# Side chains at the interface of an RsmD minibinder

The starting design was an 89-residue minibinder that sat with its second and third helices, and the loop between them, against the bacterial 16S rRNA methyltransferase RsmD. All structures and outcomes described here were computed, not measured by experiment.

Target sequence: MRIVAGEFRGRRLHSPRGLRIRPTTDRVREAVFNIIAAEVPGATVLDLFAGTGALGLEAISRGADRAVFVDRDATAVRLLHTNISLCGAEGRARVIHSSAEHALSKLEAERIVFELIFMDPPYGKGDLEKLLPQLHKVARNFATAVAEHHVKEILPSACGPWLRIKERVYGDTAVSFYLNSPVFENPEDMMSEQ

Starting binder: PIEQLRRSGGDLLQTAMQLIIQIFFPPGDDGGGKDGEALAKLRRHNRKNPPKILKLLSLFAENGNKLTDEAEAVAQELFDDAEAMAAEN

This is the structural model for those sequences.
């Protein structure tokens, strides 16, 4: 697995052996980033099931400002640190070793918001259905969420403020793109946005 | 799209935003290699129109999710802007 484009183009990421975790293929990652190309420059990125970190590192390589990487698995977290170091991205990367749900609570408490959110959980565990209702808490208005799932997993066309823009299929993998529609967070924030 | 908004029985802001999305990503259209351009246009529309979108949100909140004449005028402007932007080369 390698970074496809940008500053880290061609760098090989260390991948897990004994494969309980399905990595996004280089082909699927390239296709996703071709679609979201306009979203990436300057973005603050969240990679909620980071694994090797390929999605978050690809975003940084293509001009994202920084990325927060979340994984609950200790082996994945060690791998993340290795791959971040291989790219020289330590100053632009933060690793949170926790469940996605705990990481969202932590990031909300810190008042950190994201323009671009990736979710590539293990298939068939229901993680996407649990997390979609929570994502707005750490998302800017109009943020993009990218959910990678099996083609057999049916995701909603809307979930709270998240509205599905499009779904694309790449073999047995589907990728759904969501837009965070605006909500009032508080009256003072809404007035200052004018 | 304004007729669809008038006929809606659900959350009017969500319906309006879904209609805007459909202007850039029409139902049944495979899009192919144009998804990146369509998403960029949708992003520009959303970044250009925050005052109108936020105004529409406040109008629906103040009036109990009803499509008043003022809310309809704002929604029509948003749809017109989206259609013009989607038609750009």
């Amino acid at each position: 697995m390698r970074i496809v484009a940008g500053e880290f183009r061609g760098r090989r990421l260390h991948s897990p052996r004994g494969l309980r975790i399905r990595p996004t293929t280089d082909r699927v990652r390239e296709a996703v980033f071709n679609i979201i190309a306009a979203e990436v420059p300057g973005a603050t990125v969240l990679d909620l099931f980071a694994g090797t970190g390929a999605l978050g590192l690809e975003a940084i390589s293509r001009g994202a400002d920084r990325a927060v990487f979340v994984d609950r698995d200790a082996t994945a977290v060690r791998l993340l640190h290795t791959n971040i170091s291989l790219c020289g991205a330590e100053g632009r990367a933060r690793v949170i070793h926790s469940s996605a749900e705990h990481a969202l609570s932590k990031l909300e408490a810190e008042r950190i918001v994201f323009e671009l959110i990736f979710m590539d959980p293990p298939y068939g565990k229901g993680d996407l259905e649990k997390l979609l209702p929570q994502l707005h808490k750490v998302a800017r208005n109009f943020a993009t969420a990218v959910a990678e799932h099996h083609v057999k997993e049916i995701l909603p066309s809307a979930c709270g403020p998240w509205l599905r823009i499009k779904e694309r299929v790449y073999g047995d993998t589907a990728v759904s793109f969501y837009l965070n529609s605006p909500v009032f967070e508080n009256p003072e924030d809404m007035m200052s946005e004018q | 799209p304004i007729e669809q908004l008038r006929r809606s029985g659900g959350d009017l802001l969500q319906t309006a935003m879904q209609l805007i999305i459909q202007i850039f990503f029409p139902p049944g259209d495979d899009g192919g290699g144009k998804d990146g351009e369509a998403l960029a246009k949708l992003r520009r529309h959303n970044r250009k129109n925050p005052p109108k979108i936020l105004k529409l949100l406040s109008l629906f909140a103040e009036n109990g999710n009803k499509l008043t004449d003022e809310a309809e005028a704002v929604a029509q402007e948003l749809f017109d802007d989206a259609e013009a932007m989607a038609a750009e080369n």

Binder Q14, M17, Q18 and I21, on helix 2, gathered around target L163, while the loop reached target K166 and R168. Helix 3 ran from target I35, I36 and E39 past F142 to F184. Each step mutated the template, the best design up to that point, and was compared with it.

## 1. Position 3

The binder was mutated from E to F at position 3, a helix 1 site with no lasting target contact. Predicted binding was greatly reduced, and the variant could not be placed reliably. The contacts did not explain this.

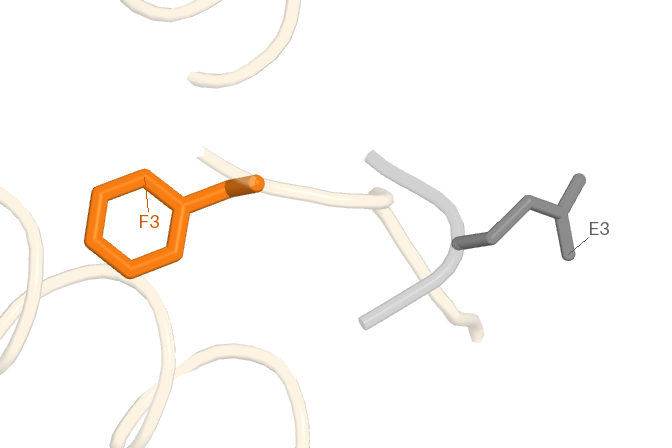
E to F at position 3, old side chain gray and new orange; target residues, blue in close-ups, were too distant to draw. These views use one predicted model apiece and draw its polar contacts as dashes; the text goes by what most predictions agree on, which may be fewer bonds.

## 2. Positions 21 and 32

This step combined I to K at position 21 with G to S at position 32. I21 had rested against target L163, I165 and L179, while G32 grazed target R168. The pair was predicted to bind far worse, with no dependable binding mode. Replacing a well-fitted hydrophobic side chain with a charged one was the likely cost, although neither mutation was tested alone.

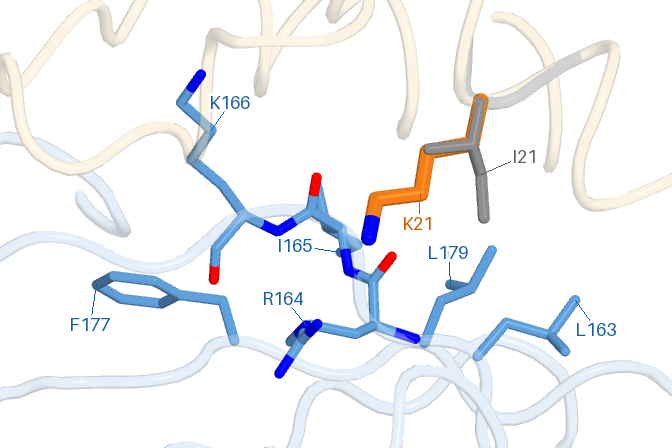
I to K at position 21, overlaid near target L163, I165 and L179.

## 3. Positions 25 and 36

F to V at position 25 came with G to W at position 36. F25 had covered target I165 and K166, and G36 lightly touched target N34 and I35. Predicted binding fell sharply, leaving the placement uncertain. Lost aromatic packing, crowding by tryptophan, or both may have been responsible.

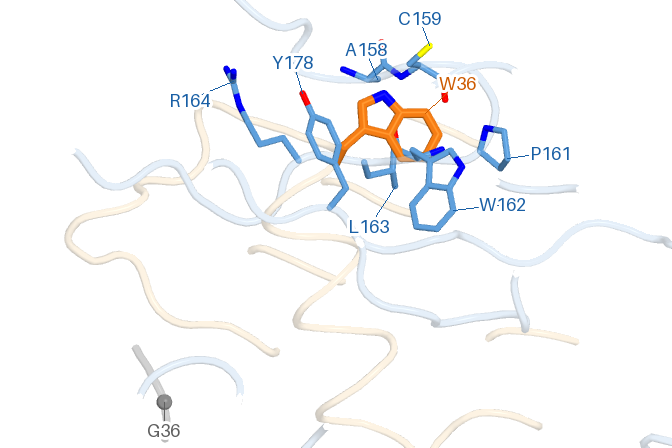
G to W at position 36, overlaid on the template's pose, with target W162, L163 and Y178.

## 4. Positions 30 and 53

The mutations were D to H at position 30, whose backbone had hydrogen-bonded to target R168, and I to V at position 53, which had contacted target F142 and P182. Predicted binding was reduced, and no convincing complex formed. Possibly the loop missed its negative charge near basic target residues, or valine was too short.

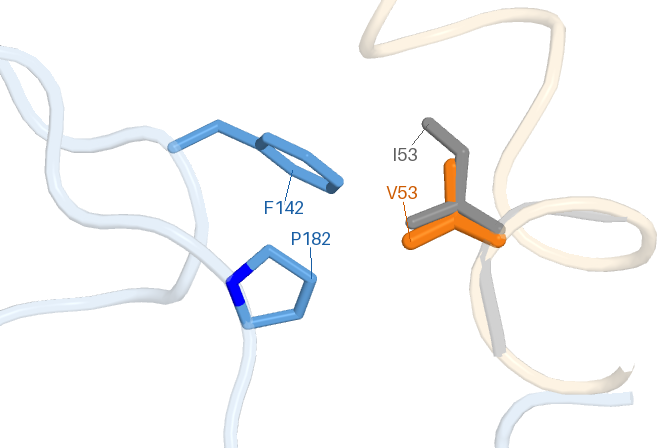
I to V at position 53, overlaid near target F142 and P182.

## 5. Positions 43 and 89

R to F at position 43 accompanied N to R at position 89. R43 had made a hydrogen bond to the backbone of target A38 and a salt bridge with target E39; N89 had no regular partner. The variant was predicted to bind much worse and had no clear placement. Losing the polar contacts at 43 seemed the likelier cause.

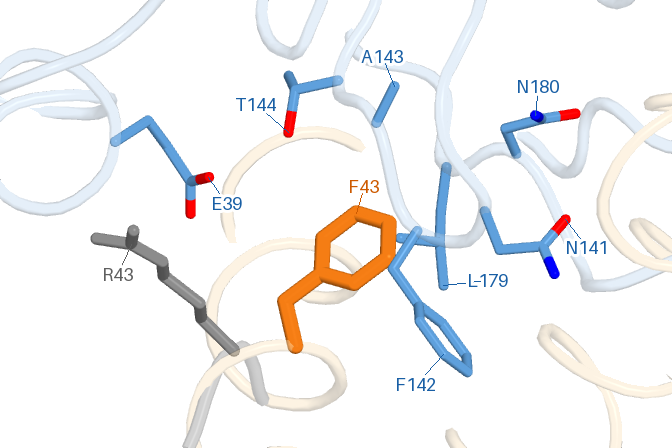
R to F at position 43, overlaid near target E39, F142 and T144.

## 6. Position 39

L to E at position 39 replaced a binder leucine nestled against target I35 and I36. Predicted binding was strongly reduced. No reliable pose emerged, probably because glutamate could not replace leucine's nonpolar packing and is costly to bury.

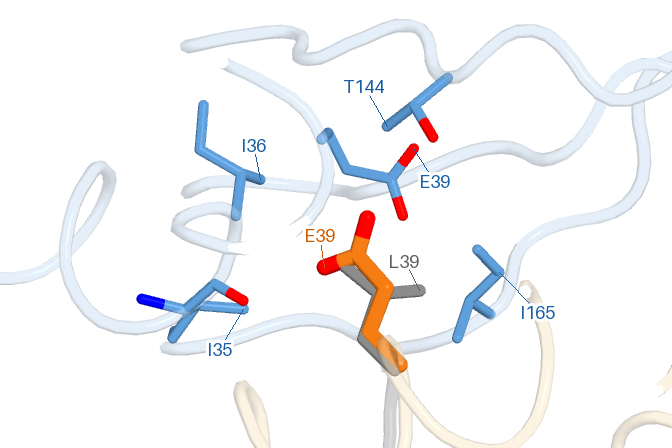
L to E at position 39, overlaid near target I35 and I36.

## 7. Positions 32 and 58

This step paired G to P at position 32, which had skimmed target R168, with S to R at position 58, which had no lasting contact. Predicted binding was improved, and both mutations entered the template.

P32 still only skimmed target R168, but R58 lay against target F184 and M190 and formed a salt bridge with E193. Binder D30 gained a salt bridge with target K166, and binder R43 packed against target A38. Arginine's long, charge-tipped chain may have extended the interface, or proline may have stiffened the start of helix 3; their effects were not separated.

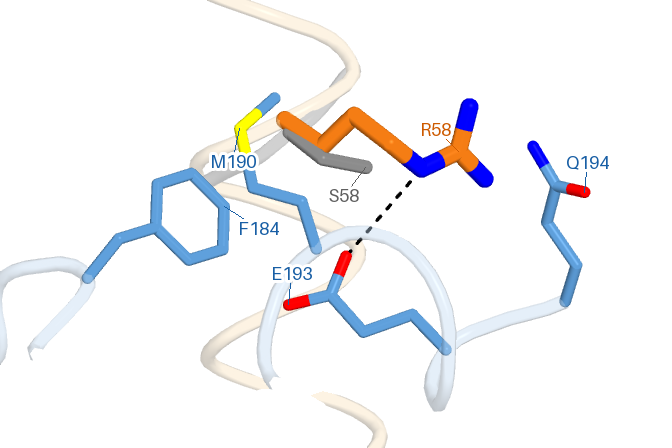
S to R at position 58, with target F184, M190 and E193.

## 8. Position 21

I to M at position 21 altered the side chain lying on target L163, I165 and L179. The result was predicted to bind far worse, with its pose in doubt. Methionine is also hydrophobic, so the patch probably needed isoleucine's branched, less flexible shape.

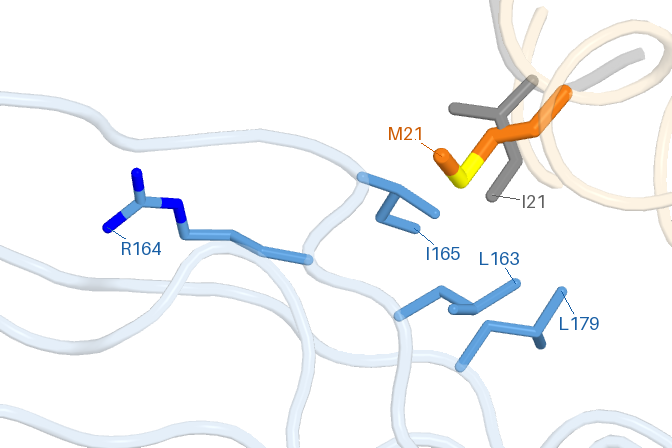
I to M at position 21, with target L163, I165 and L179.

## 9. Position 43

R to M at position 43 removed an arginine that touched target A38 and E39 and hydrogen-bonded to the A38 backbone. A large reduction in predicted binding followed, without a trustworthy complex. Methionine kept much of the length, suggesting that a hydrogen-bonding tip mattered.

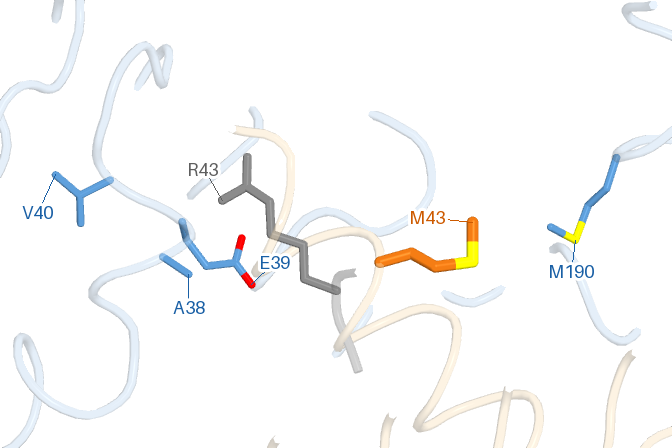
R to M at position 43, with target A38 and E39.

## 10. Position 43

R to Q at position 43 replaced the same arginine beside target A38 and E39. Predicted binding was greatly improved, and this variant became the template.

Q43 hydrogen-bonded to target E39, T144 and the backbone of F142. Binder P32 now packed against target R168 and binder A61 against target F184, although D30 lost its salt bridge to target K166. Glutamine's shorter side chain both donates and accepts hydrogen bonds, which likely suited this polar site better.

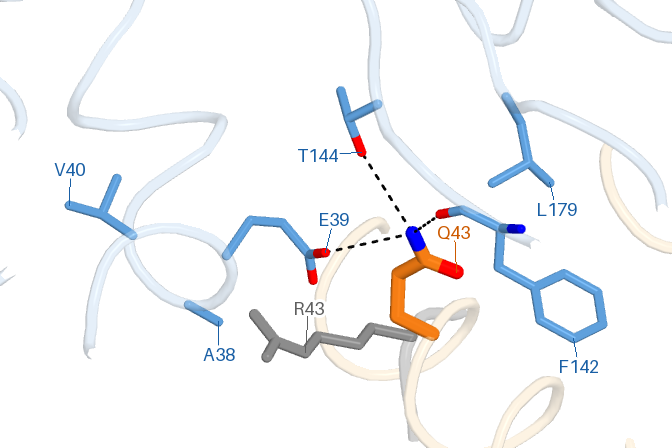
R to Q at position 43, with target E39, F142 and T144.

## 11. Positions 31 and 42

G to L at position 31 came with L to V at position 42. Both old residues had made glancing contacts, G31 with target R168 and L42 with target I165 and L179. The pair was predicted to bind worse.

L31 only brushed target R168, and V42 had no stable contact. Binder D30 gained a salt bridge to target R168, but binder F25 and L54 lost their packing against target K166 and P182, respectively. A less flexible loop or the shorter valine may have loosened the fit.

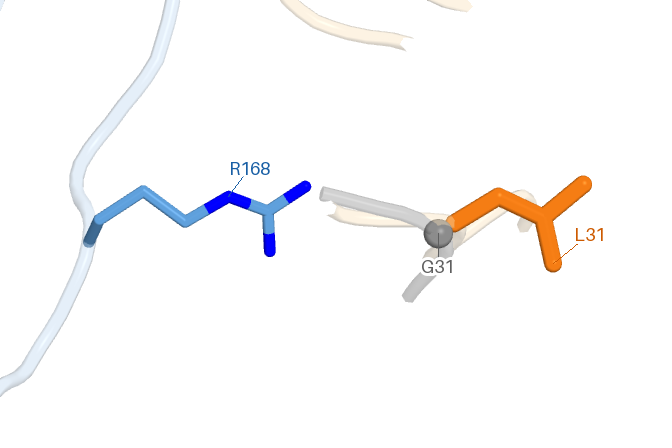
G to L at position 31, with target R168.

## 12. Position 18

Q to I at position 18 changed a residue resting on target L163. Predicted binding dropped steeply. I18 kept that contact, but binder M17, L57 and A61 lost their packing against target F142, P182 and F184, respectively. The branched side chain may have subtly altered how the helices were seated.

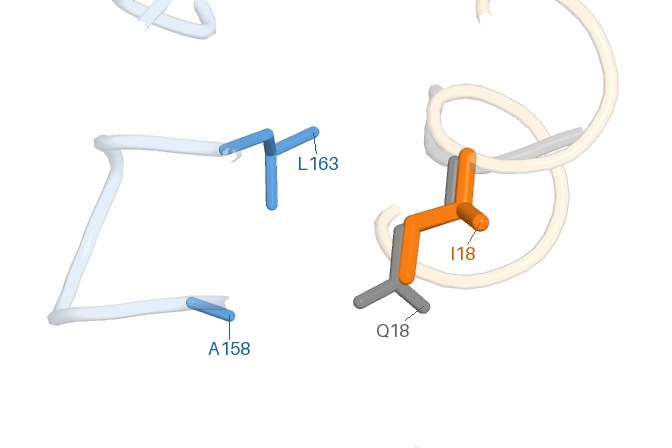
Q to I at position 18, with target A158 and L163.

## 13. Positions 29 and 58

The mutations were D to L at position 29 and R to W at position 58. In this template, D29 grazed target K166 and R168, and R58 only brushed target M190. Predicted binding was much reduced, with no credible placement. Such light contacts explained little, though exchanging two charges for hydrophobic groups may have been costly.

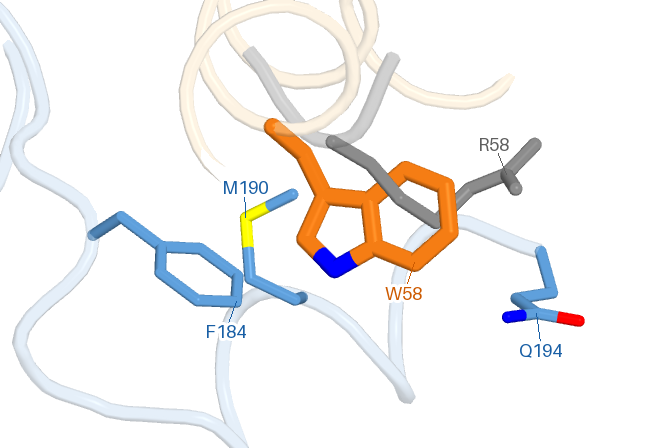
R to W at position 58, overlaid near target F184 and M190.

## 14. Position 50

P to E at position 50 replaced a helix 3 proline with no persistent target contact. The variant was predicted to bind better and became the template. E50 hydrogen-bonded to target N141 and leaned on F142, while binder D30 regained its salt bridge with target K166. The added contacts probably helped, and removing proline may have steadied the helix.

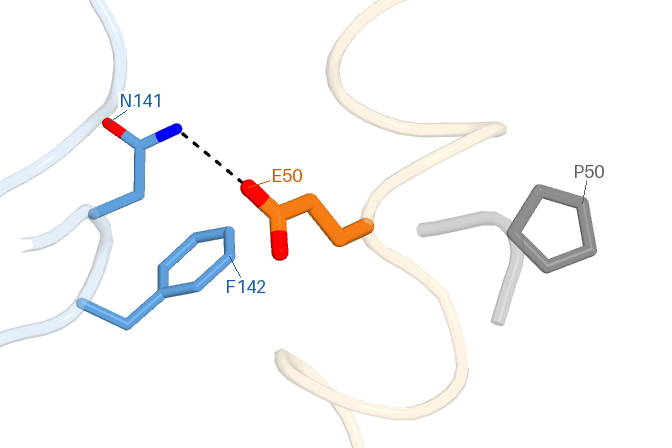
P to E at position 50, with the old binder overlaid, near target N141 and F142.

## 15. Positions 36 and 62

G to I at position 36 accompanied E to P at position 62. G36 had lightly touched target N34 and I35, and E62 had grazed target M190. Together they greatly reduced predicted binding.

Neither new residue held a target contact. The binder shifted, breaking the hydrogen bonds from Q14 to the target G160 backbone and from Q43 to target E39. Added bulk at 36 or a helix-distorting proline could have caused this.

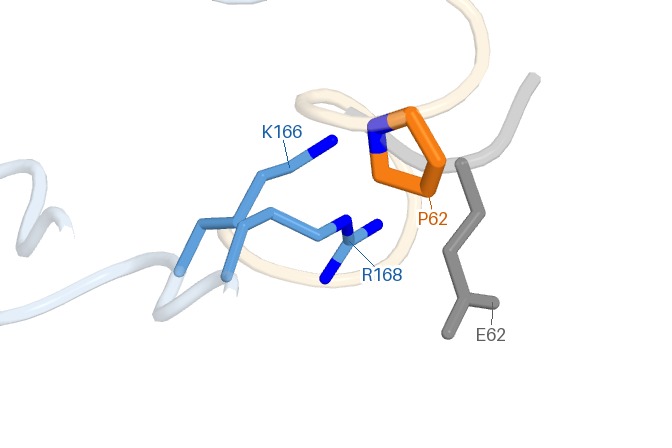
E to P at position 62, with the old binder overlaid and target K166 and R168 drawn.

## 16. Position 39

L to G at position 39 removed the binder side chain lying against target I35 and I36. Binding was predicted to be far worse, and the pose became uncertain. With glutamate also unfavorable here, the common cause was probably the loss of leucine's hydrophobic packing.

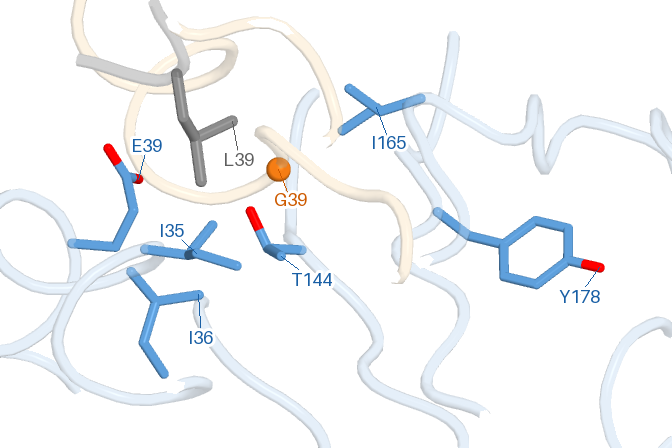
L to G at position 39, overlaid near target I35 and I36.

## The best design and what the predictions favored

The template from step 14 was the best overall and was predicted to bind far better than the start. It carried P32, Q43, E50 and R58, and its interface was modelled with confidence.

Final binder: PIEQLRRSGGDLLQTAMQLIIQIFFPPGDDGPGKDGEALAKLQRHNRKNEPKILKLLRLFAENGNKLTDEAEAVAQELFDDAEAMAAEN

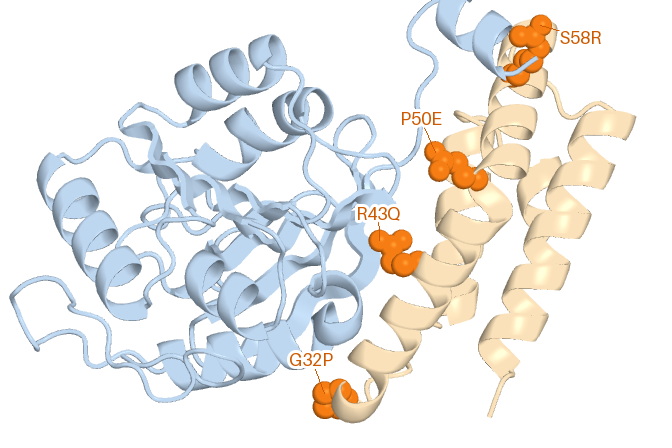
The final complex, target pale blue and binder pale orange, with side chains that differ from the start as orange spheres.

The predictions favored well-fitted hydrophobic anchors: isoleucine at binder position 21 against target L163, I165 and L179, and leucine at 39 against target I35 and I36. Binder F25, I53, L57 and A61 extended this packing. Around target E39, N141, F142 and T144, they favored hydrogen-bonding side chains, above all glutamine at 43, followed by glutamate at 50. Acidic binder D30 and D35 complemented target K166 and R168, while P32 and R58 were supported only as a pair.

The predictions argued against methionine at 21 or 43, glutamate or glycine at 39, isoleucine at 18 and, for unclear reasons, phenylalanine at 3. Bulky replacements for G36 also looked unfavorable, though they were tested only alongside other mutations.